The target is an antitoxin VbhA domain-containing protein.

Target sequence: MNVHSRRPDRSPEAIEKRRKAVEQARAANIRQGYVHDPVLEAANARYVAGDITTEEFREEMLARFKRA

Starting antibody Fv, with VH and VL each numbered sequentially: VH: EVQLVESGGGLVQPGGSLRLSCAASGFTFSSYSMNWVRQAPGKGLEWVGEIYSKVNGGTTHYAESVKGRFTISRDDSKNSLYLQMNSLKTEDTAVYYCARNKLRFSSSSDSDYPMNPWGQGTTVTVSS VL: DIVMTQTPLSLSVTPGQPASISCKSSQSLQDILRTNYLNWVLQKPGQSPQRLIYEASNRFSGVPDRFSGSGSGTDFTLKISRVEAEDVGVYYCMQFLSLTTFGQGTKLEIK

The two are predicted to dock like this:
Amino acid sequence: MNVHSRRPDRSPEAIEKRRKAVEQARAANIRQGYVHDPVLEAANARYVAGDITTEEFREEMLARFKRA
Amino acid sequence: EVQLVESGGGLVQPGGSLRLSCAASGFTFSSYSMNWVRQAPGKGLEWVGEIYSKVNGGTTHYAESVKGRFTISRDDSKNSLYLQMNSLKTEDTAVYYCARNKLRFSSSSDSDYPMNPWGQGTTVTVSS
Amino acid sequence: DIVMTQTPLSLSVTPGQPASISCKSSQSLQDILRTNYLNWVLQKPGQSPQRLIYEASNRFSGVPDRFSGSGSGTDFTLKISRVEAEDVGVYYCMQFLSLTTFGQGTKLEIK
Repeated sequence: MNVHSRRPDRSPEAIEKRRKAVEQARAANIRQGYVHDPVLEAANARYVAGDITTEEFREEMLARFKRA
Repeated sequence: EVQLVESGGGLVQPGGSLRLSCAASGFTFSSYSMNWVRQAPGKGLEWVGEIYSKVNGGTTHYAESVKGRFTISRDDSKNSLYLQMNSLKTEDTAVYYCARNKLRFSSSSDSDYPMNPWGQGTTVTVSS
Repeated sequence: DIVMTQTPLSLSVTPGQPASISCKSSQSLQDILRTNYLNWVLQKPGQSPQRLIYEASNRFSGVPDRFSGSGSGTDFTLKISRVEAEDVGVYYCMQFLSLTTFGQGTKLEIK
């Protein structure tokens, strides 16, 4: 039984699913000019591990893209 | 003005080899991932493969239909993209285009230009 | 591989009338940021392909505003509000989330 709404699922299956999603998006973004960004990659890692929620991840990524 | 010009097409027998070139101008070639796309006579567009920018390791990926036979390379000092085609088959007969990707994460203005990021194409005919 | 399916494959339109082209993907093309990795290109008779729409709904510079793209996830639509003679050609959707794949193309003709 999942604990409701507190933290992302940290099972190996969920972590692997998020890892694959991040890798797929990175590859697509590299085609469009993404260059390694340590801040974005740190956010990727926390998202994959389940240390932040999907919404927190989205907010961090969007804020970084708009920092310019 | 952005331009991509393919060259090196021709008639070749099955099993033969051919090297295509794509000369780029009017933009910072080294910043872009590049693609090869082909179109067989009377058919639709088929992606052939890609090469990342050097900053992203120059990594290549290929469509399954050409994997192991085709090799994509780039020479940023010459603003040139290459496609080495080996073990050619009649199914490889097509017009070959090079194409660059849109830049998303930089303030590049080329995404808003009314320019075509596709080349004019070069024809490869594989026939006995 | 992500399969892209276009309908119809052929379309004949009276000038001034609307046209609509559907593109469906075998997997969602939307990422965590809700970006849809879907472009539309046009190939006019005797010409190389030219870009039309990026990220499902954004027109490239120079593309007339009678062209609009919509949709997300797996279902996408290209609409032309009033077809003109210069719009004839073959329209392709393409995904670029996992490698790159084109739809089969939709041939637009004037009747």

Every structure and binding outcome described here comes from prediction, and none has been measured.

## Round 1: VH Y52L, N101I and R104G

Swapping VH Y52L, N101I and R104G together makes the modelled interaction much weaker. In the starting design, VH Y52 rests against target I30, VH N101 hydrogen-bonds to the backbone of target R31, and VH R104 bonds to target N29 and Q32. The variant cannot be placed reliably on the target, and no single swap can be blamed. The starting design remains the current lead.

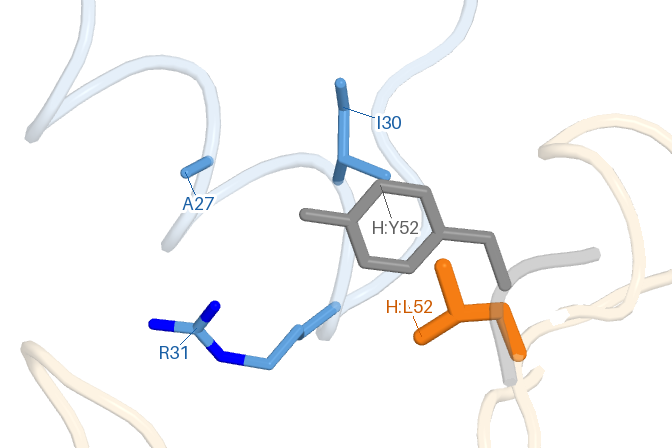
VH Y52L beside target A27, I30 and R31, with the old side chain gray, the new one orange and target residues blue. In every panel, a dashed line is a polar contact in that particular model; only those that persist from model to model count as bonds in the text.

## Round 2: VH N56Q, N101Y and R104P

With VH N56Q, N101Y and R104P, the modelled interaction gets weaker. The glutamine preserves the contacts with target I30 and Y34, but the tyrosine loses the bond to target R31. Proline, which has no backbone NH, still touches target Q32 but bonds to neither it nor N29. These missing hydrogen bonds are a plausible cause.

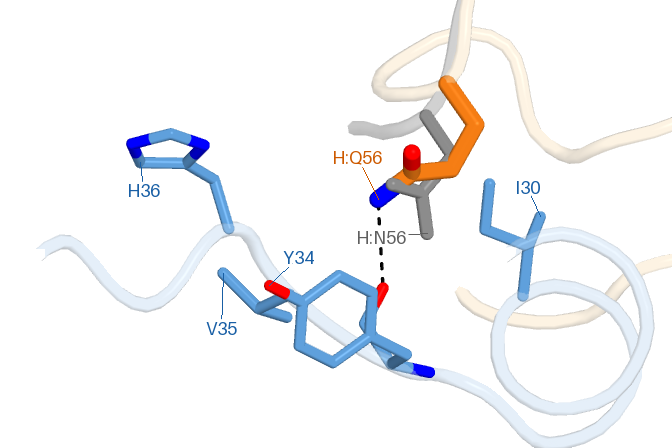
VH N56Q with target I30, Y34, V35 and H36.

## Round 3: VH L103Q

The single swap VH L103Q, in CDR-H3, strengthens the modelled interaction. Both side chains only graze target Q32 and G33, but nearby VH F105 gains packing and a backbone hydrogen bond with target Q32. The benefit may therefore be indirect, arising from how the loop settles. This variant becomes the current lead.

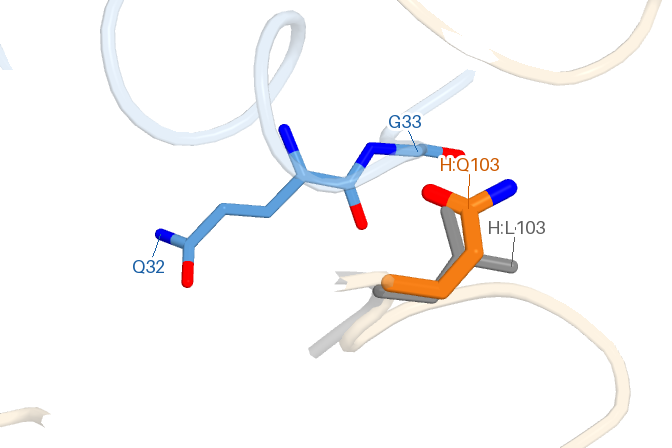
VH L103Q near target Q32 and G33.

## Round 4: VL F96L

VL F96L, in CDR-L3, leaves the modelled interaction about the same. Leucine gives up the ring's packing against target Q32 but retains the main-chain hydrogen bond to target R31. An aromatic ring seems dispensable here, though the swap is not kept.

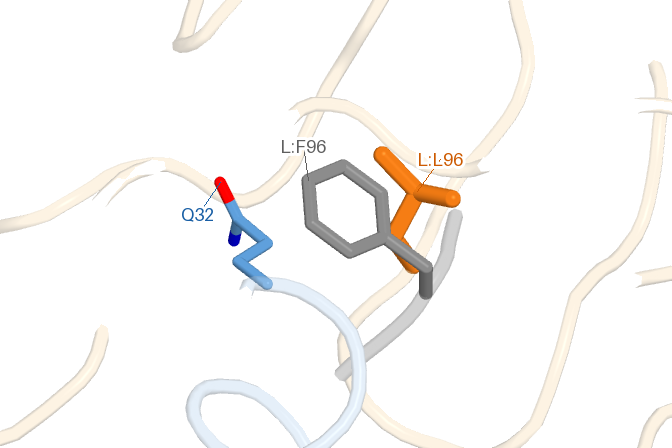
VL F96L beside target Q32.

## Round 5: VL L33Y, F96L and L99Q

Combining VL L33Y, F96L and L99Q weakens the modelled interaction. VL L33, in CDR-L1, lies against target R58, M61 and F65, whereas tyrosine meets target A25 and F57 and bonds to N44. VL L96 loses its bond to target R31, and VL position 99 stays peripheral. The new contacts apparently do not repay those surrendered.

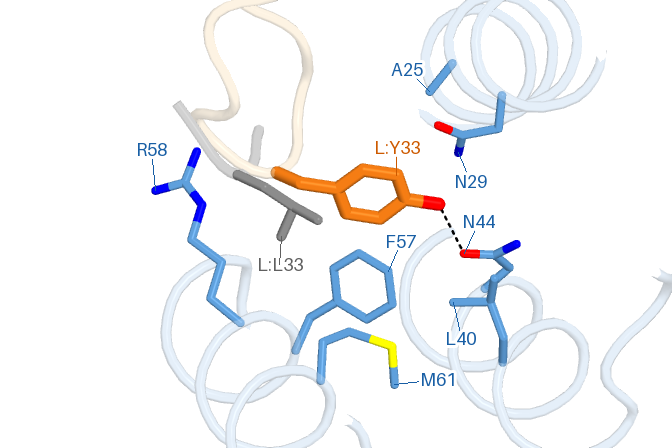
VL L33Y among target A25, N44, F57, R58 and M61.

## Round 6: VH R104K and F105S, VL L33F

The modelled interaction becomes much weaker with VH R104K, VH F105S and VL L33F. Neither VH position keeps a stable hold on the target. Serine cannot replace a ring that spans target N29, Q32, G33, Y34 and F65, a likely cost, although this round does not isolate it. VL F33 meanwhile trades target M61 and F65 for A25 and F57.

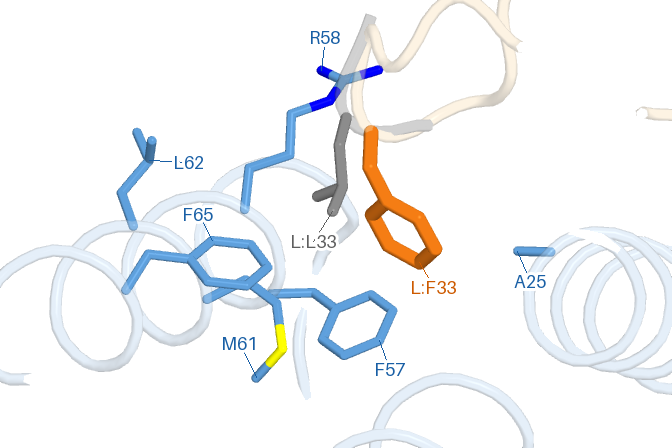
VL L33F with target A25, F57, R58, M61 and F65.

## Round 7: VL I32Y

On its own, VL I32Y gives a weaker modelled interaction. Isoleucine touches target Y47, T54 and F57, while the larger tyrosine also reaches target A21, V22 and A25 and hydrogen-bonds to N44. Across the interface, however, VH F105 loses its contacts with target Q32 and G33. A local gain may thus be paid for in another loop.

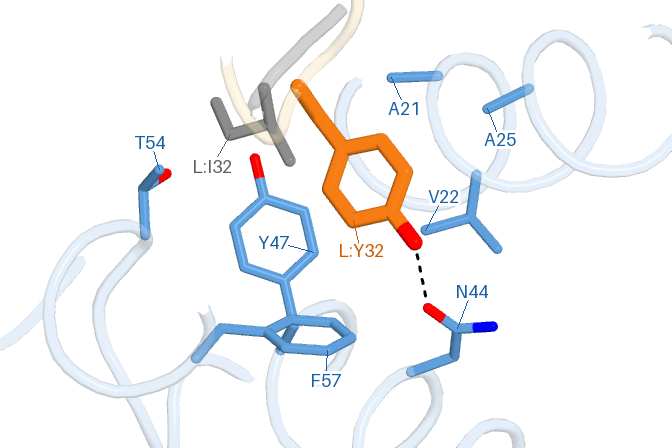
VL I32Y among target A21, V22, A25, N44, Y47 and F57.

## Round 8: VL F96W

VL F96W sharply weakens the modelled interaction. The backbone bond to target R31 survives, and packing against target Q32 disappears. Leucine loses that same packing without penalty, so the contacts do not explain the drop. Tryptophan may simply be too bulky.

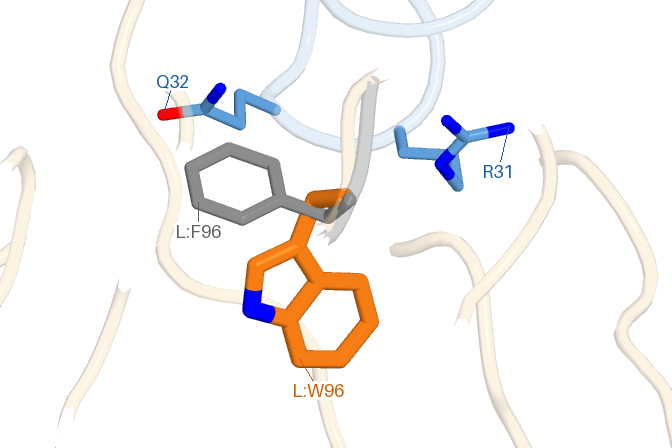
VL F96W beside target R31 and Q32.

## Round 9: VH K102N

After VH K102N, the modelled interaction is essentially unchanged. Lysine and asparagine both merely brush target R31 and Q32, suggesting that this CDR-H3 charge contributes little. The current lead keeps its lysine.

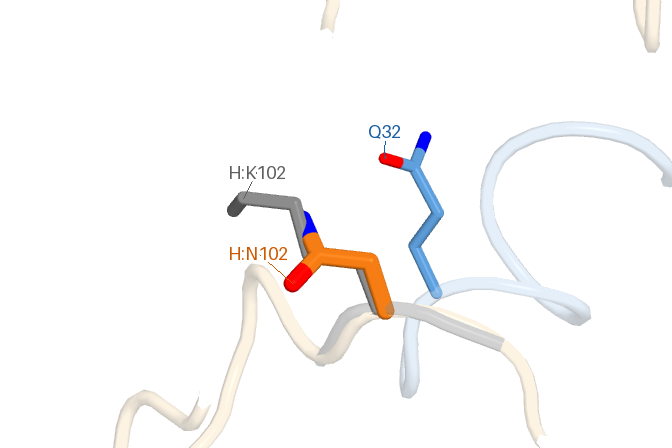
VH K102N near target Q32.

## Round 10: VH Y52D, VL L97N and L99Y

Together, VH Y52D, VL L97N and VL L99Y make the modelled interaction far weaker. Polar side chains replace those covering target I30 and Q24, and a large ring arrives near target R31. Lost packing or crowding could be responsible, but no dependable binding arrangement emerges to tell them apart.

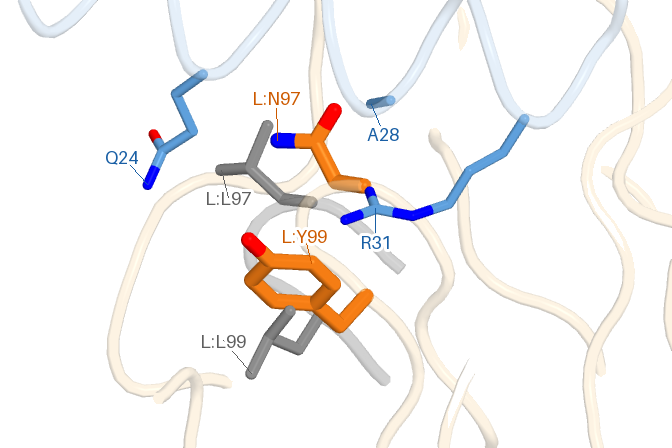
VL L97N and L99Y, overlaid on the current lead's pose, with target Q24, A28 and R31.

## Round 11: VL I32F, L33Y and R34D

Three adjacent swaps, VL I32F, L33Y and R34D, greatly weaken the modelled interaction. Aspartate turns a like-charge pairing with target R58 into a salt bridge, and phenylalanine reaches target A21, V22 and A25. The tyrosine bonds to target N44 but leaves R58 and F65. Much of this looks favorable, and the contacts do not account for so large a decline.

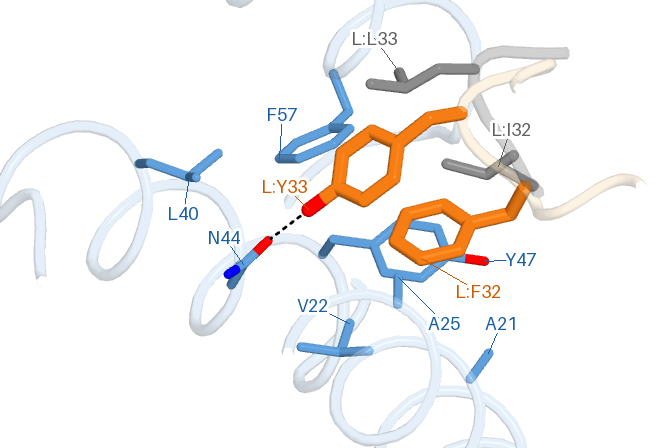
VL I32F and L33Y with target A21, V22, A25, N44, Y47 and F57.

## Round 12: VL F96S

The modelled interaction gets weaker with VL F96S. Like leucine and tryptophan, serine keeps the backbone bond to target R31 and loses contact with target Q32. Since only leucine is tolerated, the series suggests that this position needs a hydrophobic side chain of moderate size.

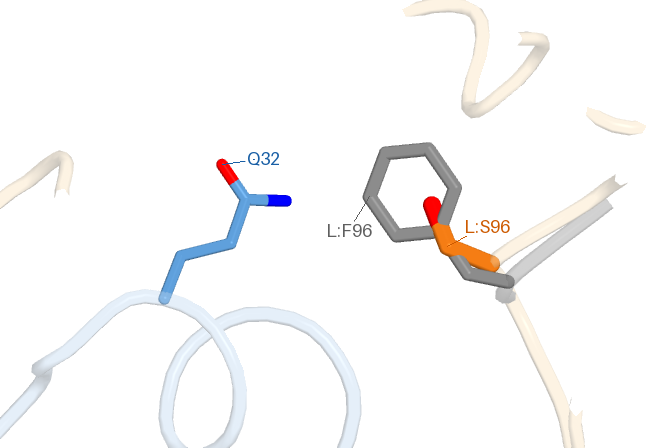
VL F96S beside target Q32.

## Round 13: VH N56Y, VL Y37R and L97V

Introducing VH N56Y, VL Y37R and VL L97V leaves the modelled interaction much weaker, and the variant's placement is uncertain. In the current lead, VH N56 bonds to the backbone of target Y34, VL Y37 bonds to target N29, and VL L97 lies against target Q24. Disturbing all three supports at once may be more than the interface can absorb.

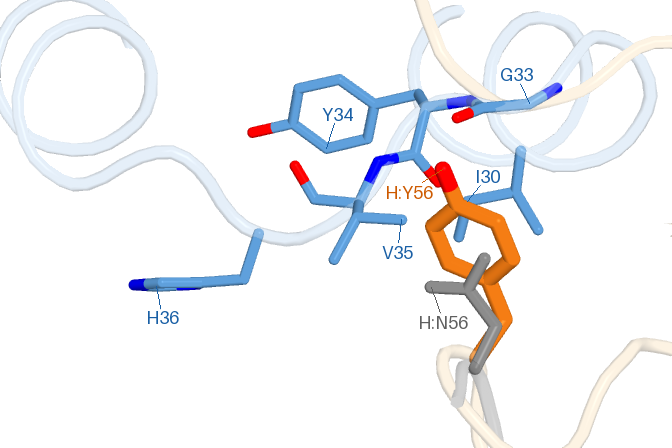
VH N56Y, overlaid on the current lead's pose, with target I30, G33, Y34, V35 and H36.

## Round 14: VH Y52L, VL I32Y and F96L

With VH Y52L, VL I32Y and VL F96L, the modelled interaction gets stronger. VL Y32 again covers target A21, V22, A25, Y47 and F57 and bonds to N44, while VL L96 touches target Q32. VH position 52, in CDR-H2, shifts its contact from target I30 to R31. VH S33 and N56 gain hydrogen bonds to the target backbone at R31 and I30, respectively.

All three swaps enter the current lead, although each has appeared in a variant that brought no gain. Their value seems to depend on their company: perhaps the smaller VH L52 lets the Fv settle in a way that suits VL Y32.

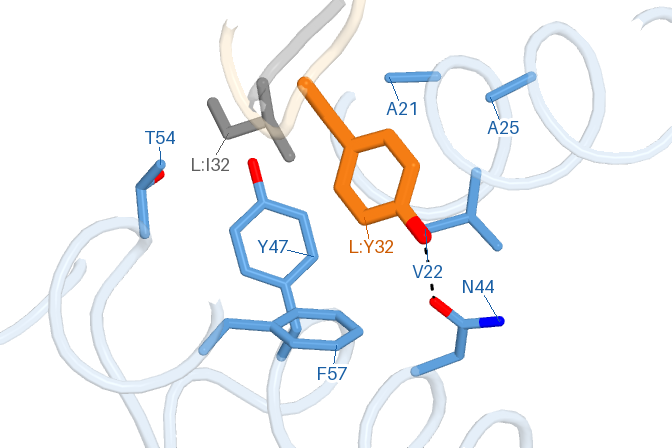
VL I32Y with target A21, V22, A25, N44, Y47 and F57.

## Round 15: VH K102N, VL Y32L and R34G

VH K102N, VL Y32L and VL R34G jointly weaken the modelled interaction. Leucine no longer reaches target A25 or N44, and glycine removes the salt bridge that VL R34 now makes with target E55. VH position 102 remains marginal, so the VL swaps are the likelier causes.

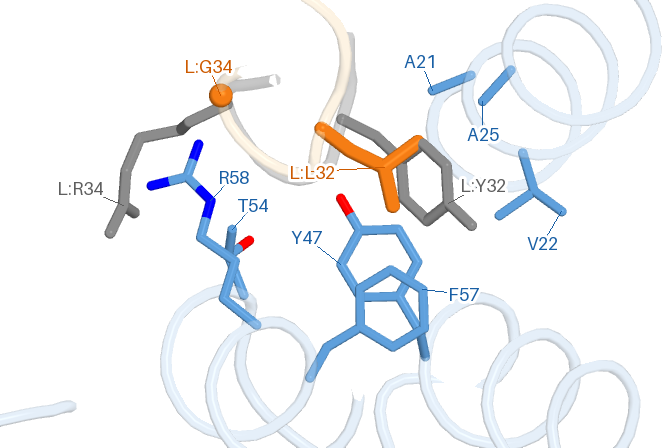
VL Y32L and R34G with target A21, V22, A25, Y47, F57 and R58.

## Round 16: VL Y32L

Made alone, VL Y32L also yields a weaker modelled interaction. Leucine retains packing with target A21, V22, Y47 and F57, but misses A25 and has no hydroxyl to offer N44. Hydrogen bonds from VH N56 to target I30 and from VL S98 to target R31 vanish too. In this background, tyrosine's reach and polar tip appear to matter.

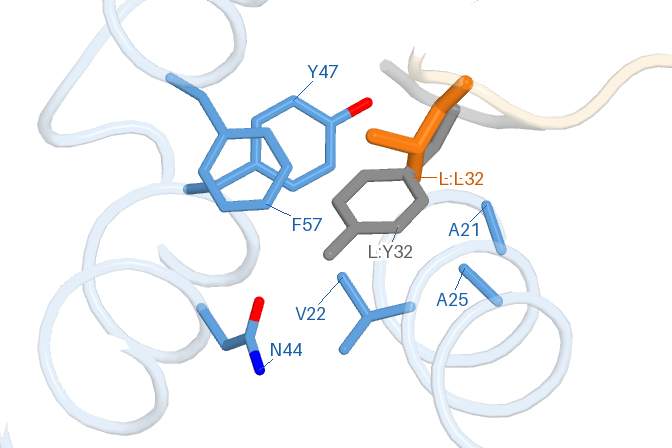
VL Y32L among target A21, V22, A25, N44, Y47 and F57.

## Round 17: VH F105Y

The modelled interaction holds roughly steady with VH F105Y. Either ring contacts target N29, Y34, L40, M61 and F65, and the added hydroxyl finds no hydrogen-bond partner on the target. Phenylalanine stays in the current lead.

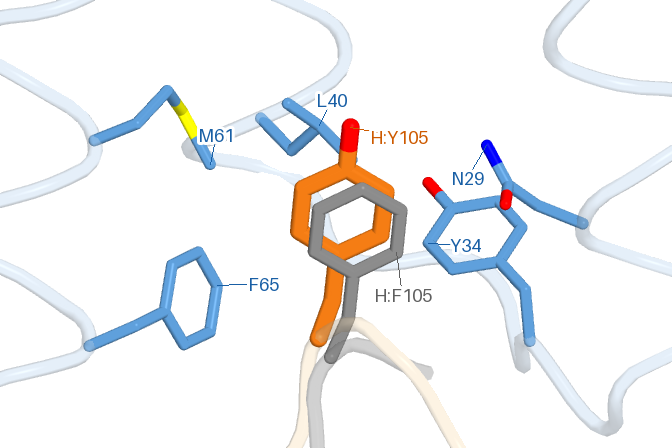
VH F105Y with target N29, Y34, L40, M61 and F65.

## Round 18: VH S33G and R104K, VL L97F

VH S33G, VH R104K and VL L97F produce a stronger modelled interaction. Glycine forfeits a bond to the backbone of target R31, while lysine preserves arginine's contacts with target N29 and Q32. VL F97 loses a backbone bond to target R31 but extends its packing from target Q24 to A28.

Target R31 also loses its bond to VL S98, yet gains packing from VH H61 and backbone bonds from VL L96 and L99. This rearrangement and the broader ring may both help, though no swap can be credited alone. All three are kept.

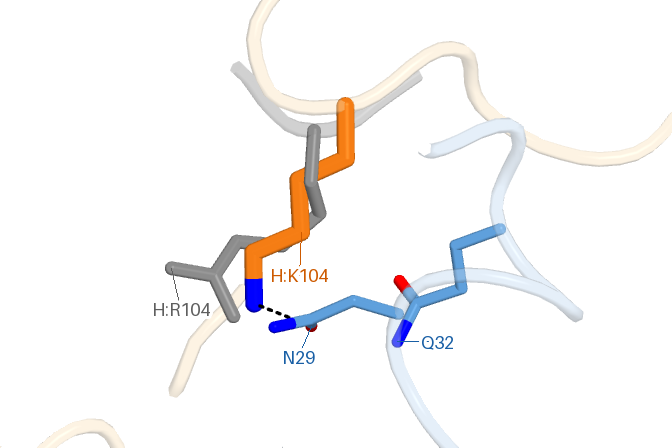
VH R104K beside target N29 and Q32.

## The resulting design

The round 18 variant is the best overall, with a modelled interaction far stronger than that of the starting design. It carries VH S33G, Y52L, L103Q and R104K, together with VL I32Y, F96L and L97F.

Final sequence: VH: EVQLVESGGGLVQPGGSLRLSCAASGFTFSSYGMNWVRQAPGKGLEWVGEILSKVNGGTTHYAESVKGRFTISRDDSKNSLYLQMNSLKTEDTAVYYCARNKQKFSSSSDSDYPMNPWGQGTTVTVSS VL: DIVMTQTPLSLSVTPGQPASISCKSSQSLQDYLRTNYLNWVLQKPGQSPQRLIYEASNRFSGVPDRFSGSGSGTDFTLKISRVEAEDVGVYYCMQLFSLTTFGQGTKLEIK

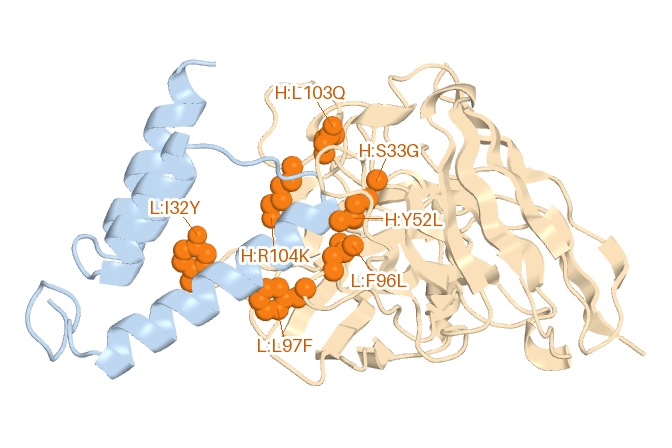
The final complex, with the target pale blue, the binder pale orange and side chains that differ from the start as orange spheres.

## What this target wants from a binder

The predictions favor a binder that surrounds target R31, with an acidic partner at VH E50, packing from VH L52 and H61, and hydrogen bonds from VH N101 and CDR-L3. Nearby, target N29 and Q32 suit a long polar side chain at VH 104, either lysine or arginine. VL Y37 adds a bond to target N29, and the amide of VH N56 holds the backbone of target Y34.

For packing, they favor phenylalanine or tyrosine at VH 105, leucine or phenylalanine at VL 96 and 97, and leucine at VL 33. Tyrosine at VL 32 matches the hydrophobic patch between the target's helices and reaches target N44, but it is favored alongside VH L52 and VL L96 and disfavored as a lone swap.

The clearest things to avoid are tryptophan or serine at VL 96 and shortening VL Y32 to leucine once it is established. Combined swaps also argue, less directly, against glycine or proline at VH 104, serine at VH 105 and aromatic rings at VL 33.